The target is the protein with UniProt accession Q9YDZ1.

Target sequence: MVQGLPGEFEDYLYRVIASLYRYAERLVVVDYPSSPTRRSIDLIVSLPGSRVVLIKAIYDASLISKKEVEELSAVANSLGVSAVIIAERMGREDLLTGVVYDRYGVNMVNLETFENFVSGREEVYVTRYKDIYTVSISSEKLREKRLEKGLSLGHLAYMLKTSRKSIYEYERGVMSPSVEKAEKLVDILGEEILEPIDILTSPRKPVSKRDFDKPEEALVGEKLLELGFKVSHAKRTVVDLVAGRSGEEGVGSRIMIVVKRSREGRERMMSRIMKGVKMGSILSSSLYAVVNREEKSLIKDIDYTKTIVKDVREFINDVSRGRVEENEE

Starting minibinder sequence: SPEELREAIERFYEAIRIVLEAFYLEEQGRLEEAMEKYREAVRILEEVLKELEKVLPRIDSEEERKAVERVIEFLREAIELYLEFVEELEKQLGE

Modelled complex:
């Protein structure tokens, strides 16, 4: 049955870390909040080709809720990076190797599937859709090969014992065939119609998170939205706000913000800042700590080369003038 | 009182836009205009707060009551923050 204690959850997380360490150029562990079932992000990895991926790693994915996954999705979307859930099971069902599952619009795979994908050992072609398995095919190659064989939509539909509409929808990319129908298509048209799935795509249903907890967060977030950033408020990770903007100017901009909480002691604030610096480094993102003027002295031991400390007005003025410093590693 | 909470949220975002405008005016050296904008934002939030405080005693659901109390506390914090902006600007104008 399911592990009930943080140590057991960390055993699976360490399995994932140990596996991915060989393939990642950089890897950062996000261990905040302390409860694994309440965290939206467990790992951030940088893969060859400068692909950054936010990872939720949990043995049984039924233990995380829609809220955690929606935050993972929103943060990834705002930062312009990928997100994936790595899990071995969903409730009573084991995840199959070579299959992509969906969890609230985020791709979910078992560890072996993820390893095979990032190492280049195996492509992934199969998605679990509702209660059946479907195969990814290239709409363009499907049409091309059908026409080469001189087959009409109706003739191919007859051979598959399906409708002309189904073939039309396959060729438009609206629908994917079942494994059974995909096998027949490959027998008729060849393996060239198969299209590998990129499991590291952006989340499909990102939701803007604008439910701010503090007035300072609201001012900051709304100003960044005005400036064209995608902005998300995060409640289940180290930082309080993330913002990103894809630049026609080339490299996008990323900003991460920690806002001092009303009852937060110095030690906890400093811990979040230090963890936020680690996130920022792998994301090539500036980290801001937003505090009021009287509270700046509470955080004196910060490495100011990696963290920018501002009050709300100072932050707003900086971003309005384009004076946002970036942490470029 | 979902309607009243939705209206409160809409008016809060109106106040945010006014404060952001005040920041801009202040940056341009238009301090008296900025002051008026800060005060306008505060007045909006004070009205919203007053309306929510009238509704609070009529809420039977403990879950809904706590949600409204959280919004009230949030608005009080916002008013305090905006009043700090007003105080700072008053000192500049008094000189």
């Amino acid at each position: 049955m399911v592990q009930g204690l943080p140590g057991e959850f960390e055993d699976y997380l360490y399995r994932v870390i140990a596996s991915l360490y060989r393939y990642a150029e950089r890897l950062v562990v996000v261990d905040y909040p302390s409860s694994p079932t309440r965290r939206s992000i467990d790992l951030i990895v940088s893969l060859p080709g400068s692909r950054v991926v936010l990872i939720k790693a949990i043995y049984d994915a039924s233990l995380i809720s829609k809220k955690e996954v929606e935050e993972l999705s929103a943060v990834a979307n705002s930062l312009g990076v990928s997100a994936v859930i790595i899990a071995e099971r969903m409730g009573r069902e084991d995840l199959l190797t070579g299959v992509v599952y969906d969890r609230y619009g985020v791709n979910m795979v078992n560890l072996e599937t993820f390893e095979n994908f990032v190492s280049g050992r195996e492509e992934v072609y199969v998605t679990r859709y509702k209660d059946i398995y479907t195969v990814s095919i290239s709409s363009e190659k499907l049409r091309e090969k059908r026409l080469e064989k001189g087959l009409s939509l109706g003739h191919l539909a007859y051979m598959l014992k399906t409708s002309r509409k189904s073939i039309y929808e396959y060729e438009r990319g609206v629908m994917s065939p079942s494994v059974e129908k995909a096998e027949k298509l490959v027998d008729i048209l060849g393996e060239e119609i198969l299209e590998p799935i990129d499991i590291l795509t952006s989340p499909r249903k990102p939701v803007s998170k604008r439910d701010f907890d503090k007035p300072e967060e609201a001012l900051v977030g709304e100003k960044l939205l005005e400036l064209g950033f995608k902005v998300s408020h995060a409640k289940r990770t180290v930082v309080d706000l993330v913002a990103g903007r894809s630049g026609e100017e080339g490299v996008g901009s990323r900003i991460m913000i920690v806002v001092k909480r009303s009852r937060e002691g110095r030690e906890r604030m400093m811990s979040r800042i230090m963890k936020g610096v680690k996130m920022g480094s792998i994301l090539s993102s500036s980290l801001y700590a937003v505090v009021n003027r009287e509270e700046k002295s509470l955080i004196k031991d910060i490495d100011y080369t990696k963290t920018i400390v501002k009050d709300v007005r100072e932050f707003i003025n900086d971003v309005s003038r384009g004076r946002v410093e970036e942490n470029e590693e | 009182s979902p309607e009243e909470l939705r209206e409160a949220i809409e008016r809060f975002y109106e106040a945010i836009r006014i404060v952001l405008e005040a920041f801009y005016l202040e940056e341009q050296g238009r301090l008296e205009e900025a002051m008026e904008k800060y005060r306008e934002a505060v007045r909006i939030l004070e009205e919203v707060l007053k309306e929510l405080e009238k509704v609070l005693p009529r809420i039977d659901s403990e879950e809904e009551r706590k949600a409204v109390e959280r919004v009230i506390e949030f608005l009080r914090e916002a008013i305090e923050l905006y009043l700090e902006f007003v105080e700072e600007l008053e000192k500049q104008l008094g000189e």

All structures and effects described here were computed rather than measured, with each outcome resting on how a structure prediction model rated the interface.

The first step made Y13H, E26Y and F74G in the starting binder, the initial template, and predicted affinity decreased sharply. On binder helix 1, Y13 had hydrogen-bonded to the backbone of target R210 and leaned on E222, while E26 had formed a salt bridge with target R313. On helix 3, F74 had covered target D213, K214 and P215. The mutant docked differently, with H13 beside target E8 and P36 and no stable partner for Y26 or G74. Removing an aromatic surface and a charge pair together probably undermined the original placement, though no single mutation could be blamed. The template was unchanged.

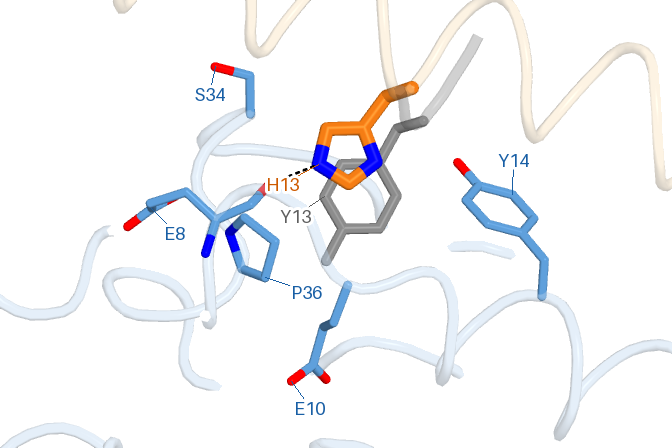
Y13H near target E8, Y14 and P36, with the old binder laid onto the new pose, the old side chain in gray, the new one in orange and target residues in blue. These views use one predicted model apiece and draw its polar contacts as dashes; a bond that most other predictions lack is treated as absent in the text.

Step two combined F12I, Y24E, K66E and F85Y, and the design ranked higher, becoming the template. On helix 1, I12 lay against the target's loop residue F212, whereas F12 had met A218. Y24 had lacked a lasting contact, but E24 formed a salt bridge with target K223. On helix 3, the ring at position 85 shifted from target L219 to R313, and position 66 stayed out of the interface. Binder Y13 also reached target F212. The new charge pair and the loop packing were both plausible contributors.

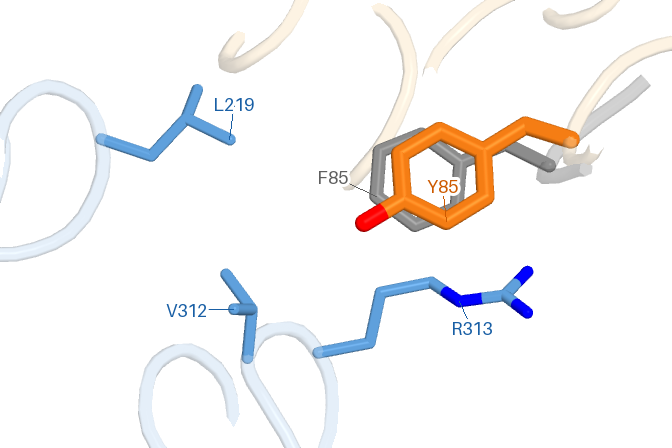
F85Y, shown with target L219, V312 and R313.

With I9K, R17Y, F74T and Y85E in step three, predicted affinity fell steeply. In the template, binder I9 and F74 had both touched target F212, R17 had paired with target E222, and Y85 had rested against target R313. The mutant could not be placed reliably, so its contacts were unknown. Trading hydrophobic and aromatic side chains for polar ones, while removing a salt bridge, likely left too little complementary surface. These mutations were dropped.

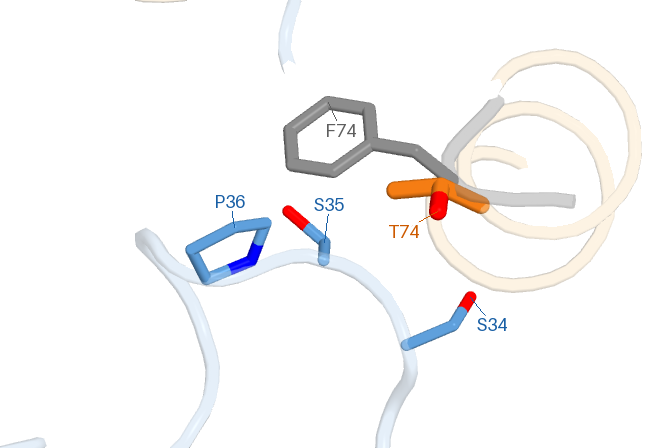
F74T with target S34, S35 and P36, the old binder laid onto the new pose.

Step four, F23Y with E66K and Y85W, left the ranking about the same. Binder F23 had nestled among target L219, V312, R313 and I316. Y23 kept R313 and I316 and hydrogen-bonded to N317, while binder E27 lost its own bond to that residue. The larger W85 spanned target L219 and R313, and K66 found no partner. Gains and losses may have cancelled, and the template stayed.

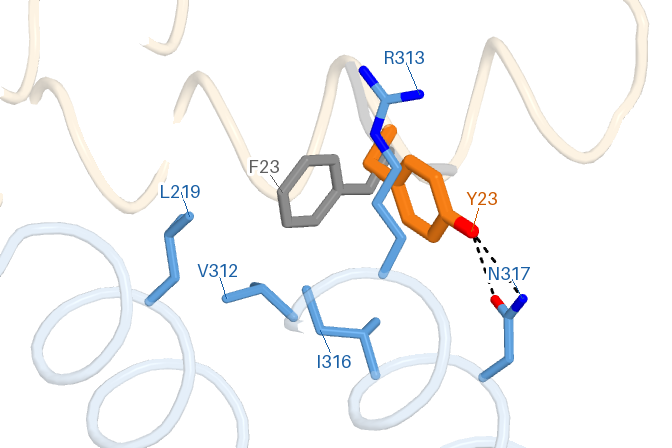
F23Y among target L219, V312, R313, I316 and N317.

A78V and Y85F followed in step five, and the design ranked lower. V78 sat against target P215, as the alanine had. F85 moved from target R313 to L219 and V312, while binder F23 lost target V312 and binder F74 lost target A218. Valine is bulkier than alanine and less suited to a helix, so it may have disturbed a close fit, but its effect was not isolated. Neither mutation was kept.

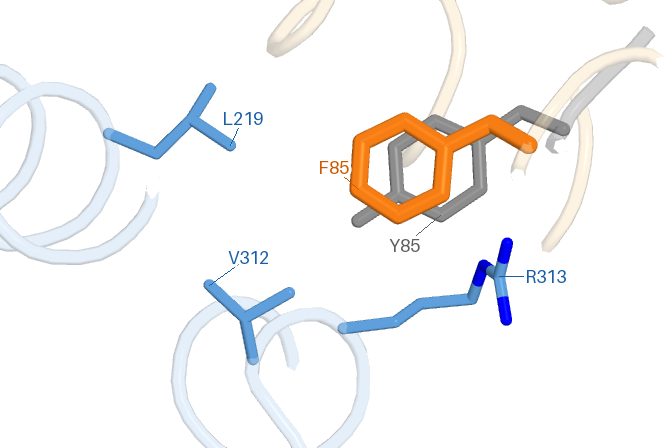
Y85F beside target L219, V312 and R313.

Step six introduced I9W, E27D, E66K and Y85F, and predicted affinity increased slightly. W9 only grazed target F212, against which I9 had packed. The shorter D27 held the salt bridge to target R321 but gave up the hydrogen bond to N317. F85 returned to target L219, binder Y82 lost contact there, and K66 remained unengaged. These contacts did not explain the gain. Still, Y85F was acceptable in this company, which cast more suspicion on A78V in step five. All four mutations entered the template.

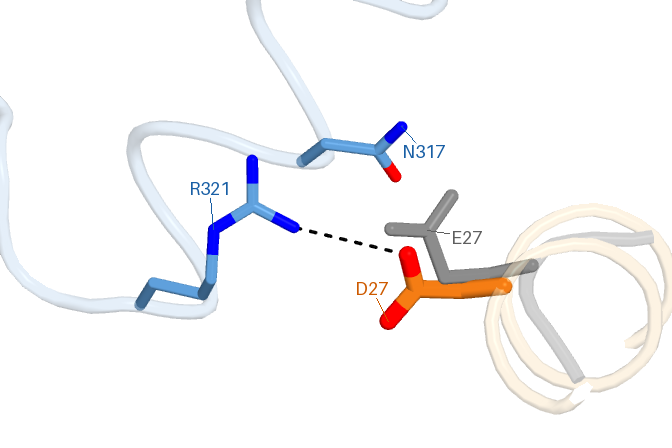
E27D with target N317 and R321.

In step seven, W9I and F74Y produced no appreciable change in predicted affinity. I9 regained its packing against target F212. Y74 preserved the phenylalanine's contacts with target D213, K214, P215 and A218 and also reached F212. Either aromatic ring seemed to suit this patch, and extra contact with F212 brought no evident reward. The template was retained.

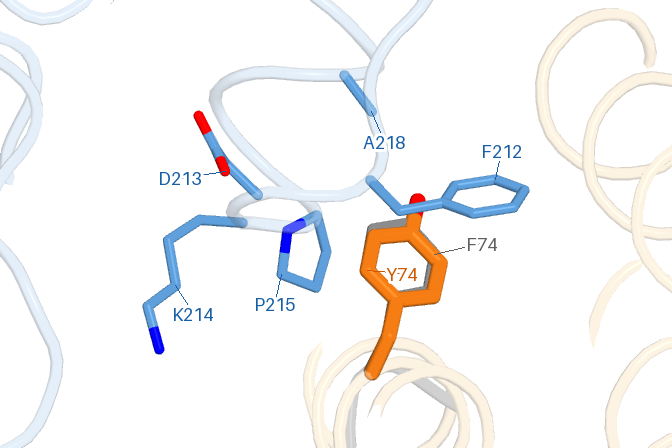
F74Y against target F212, D213, K214, P215 and A218.

Step eight tested A67Y alone, and the design ranked level with the template. Neither side chain at this helix 3 position engaged the target steadily, which probably explained the indifference. Small shifts elsewhere, including a hydrogen bond from binder E77 to target S262, gave no net benefit, and the mutation was set aside.

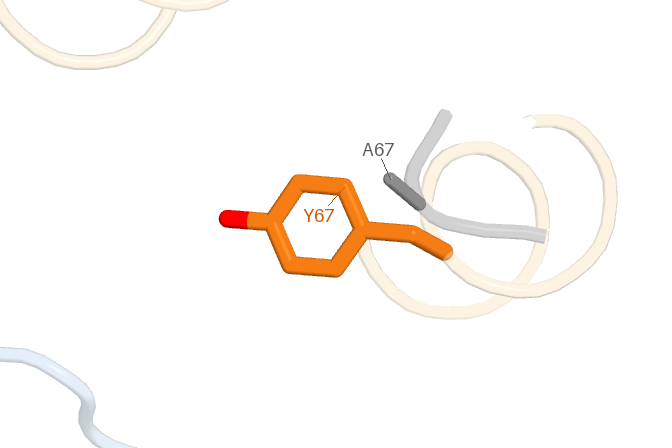
A67Y, with no target residue near enough to be drawn.

After E21R and D27E in step nine, predicted affinity was essentially unchanged. Binder position 21 had no stable partner with either charge. The longer E27 recovered the hydrogen bond to target N317 and kept the salt bridge with R321. Polar contacts compete with water, which may be why the added bond counted for little. The template stood.

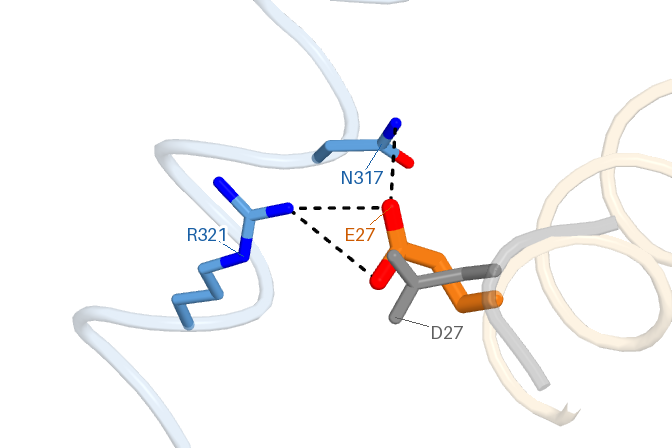
D27E beside target N317 and R321.

Step ten paired L20H with D27S and ranked slightly higher. Like the leucine, binder H20 fitted among target L219, E222, K223 and I316, but it added a hydrogen bond to the backbone of L219. A ring that can both pack and hydrogen-bond may suit this partly hydrophobic, partly charged site. S27 merely brushed target N317 and R321, suggesting that the lost salt bridge was dispensable. Both mutations were carried forward.

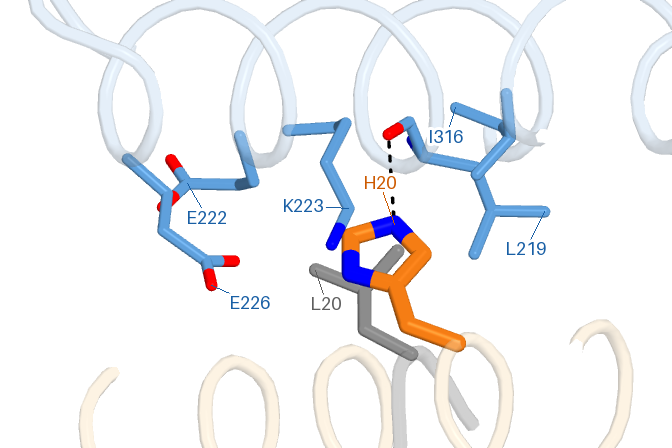
L20H among target L219, E222, K223, E226 and I316.

Step eleven brought W9F, H20M and S27E, and a slight decrease in predicted affinity. M20 lacked the backbone hydrogen bond and touched target E226 instead of I316. F9 made no consistent contact, and E27 only skimmed target S320. The result fitted a modest preference for histidine at position 20, without isolating it. The template was kept.

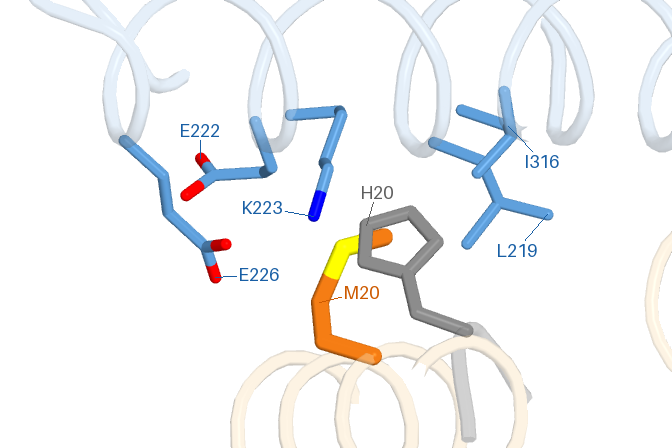
H20M with target L219, E222, K223, E226 and I316.

The single mutation I16Y, in step twelve, ranked far lower. On helix 1, Y16 touched the same target residues as the isoleucine: A218, L219 and E222. Around it, however, binder H20 and F85 lost their packing against L219, and binder E88 lost its salt bridge to target R313. The larger ring probably wedged the surfaces apart, showing how a residue can keep its partners and still spoil the fit. I16 remained in the template.

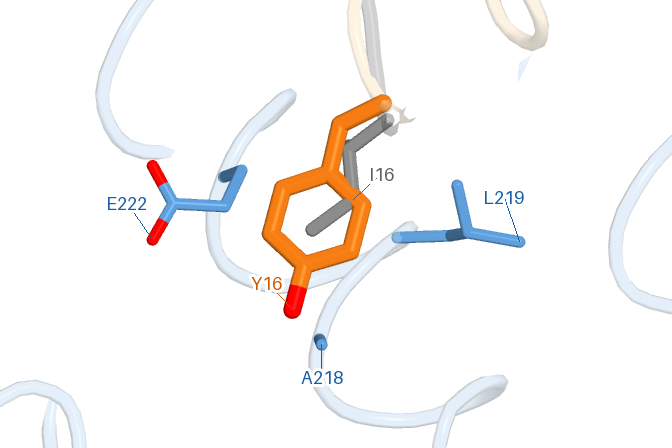
I16Y facing target A218, L219 and E222.

H20I, E21R and F74Y made up step thirteen, and predicted affinity held about steady. I20 packed against target L219, E222 and K223, without the hydrogen bond or the I316 contact. Y74 gained target F212 but lost A218, and R21 stayed unengaged. Binder W9 and Y13 also settled against F212, perhaps offsetting the losses. Histidine was evidently not essential at position 20, but the template was not replaced.

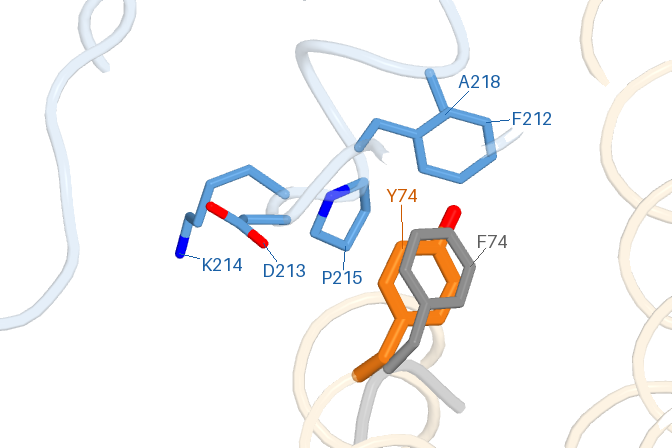
F74Y alongside target F212, D213, K214, P215 and A218.

Step fourteen made S27E alone, and the ranking scarcely moved. Where the serine had hardly reached, E27 formed a hydrogen bond with target N317 and a salt bridge with R321. Meanwhile, binder H20 lost target I316, and binder F85 lost target L219 and R313. The polar gains may have been paid for in packing, and the mutation was not adopted.

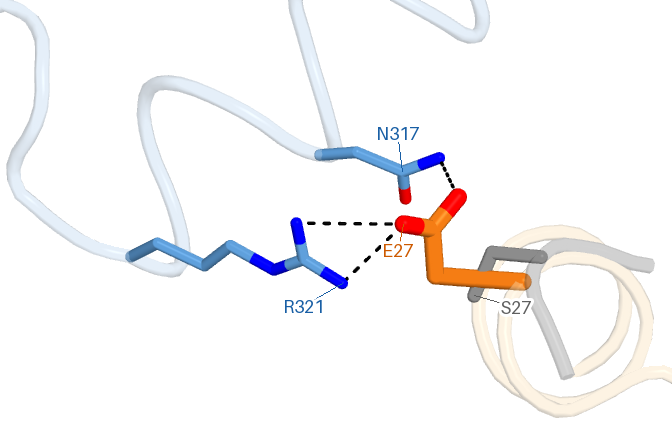
S27E near target N317 and R321.

The best design was the template from step ten. It differed from the start by I9W, F12I, L20H, Y24E and E27S, ranked far higher than the start, and had a confidently predicted interface.

Final sequence: SPEELREAWERIYEAIRIVHEAFELESQGRLEEAMEKYREAVRILEEVLKELEKVLPRIDSEEERKAVERVIEFLREAIELYLEFVEELEKQLGE

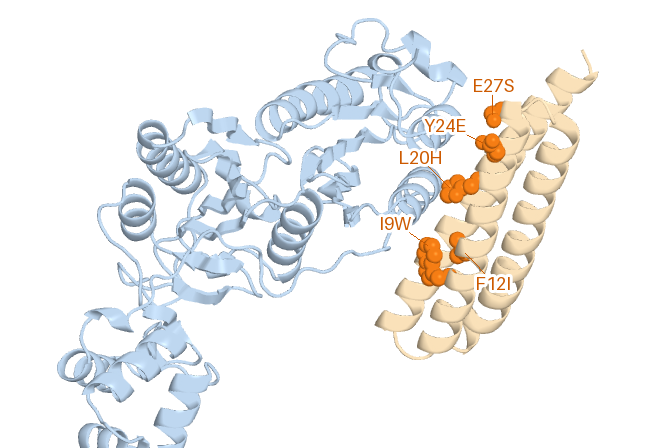
The whole final complex, with the target in pale blue, the binder in pale orange and the side chains that differ from the start as orange spheres.

Overall, the predictions favored a binder whose helices 1 and 3 fitted closely around target P215, A218, L219 and I316. On helix 1, that meant aliphatic I16 and V19, aromatic Y13 and F23, and a side chain at position 20 that packed well, with histidine perhaps slightly preferred. On helix 3, it meant phenylalanine or tyrosine at 74, small A78 and hydrophobic L81 over target P215, and aromatic rings at 82 and 85 near target L219. Around this core, binder glutamates met the target's positive charges: E26 with R313, E77 with K214, and E88 with R293 and R313. I12 and E24 arrived in the clearest gain, although their shares were never separated, while binder positions 21, 27, 66 and 67 appeared tolerant. The predictions most directly disfavored a bulky ring at 16. With less certainty, because the mutations came in groups, they also argued against enlarging A78 and against replacing the ring at 74 with a small residue.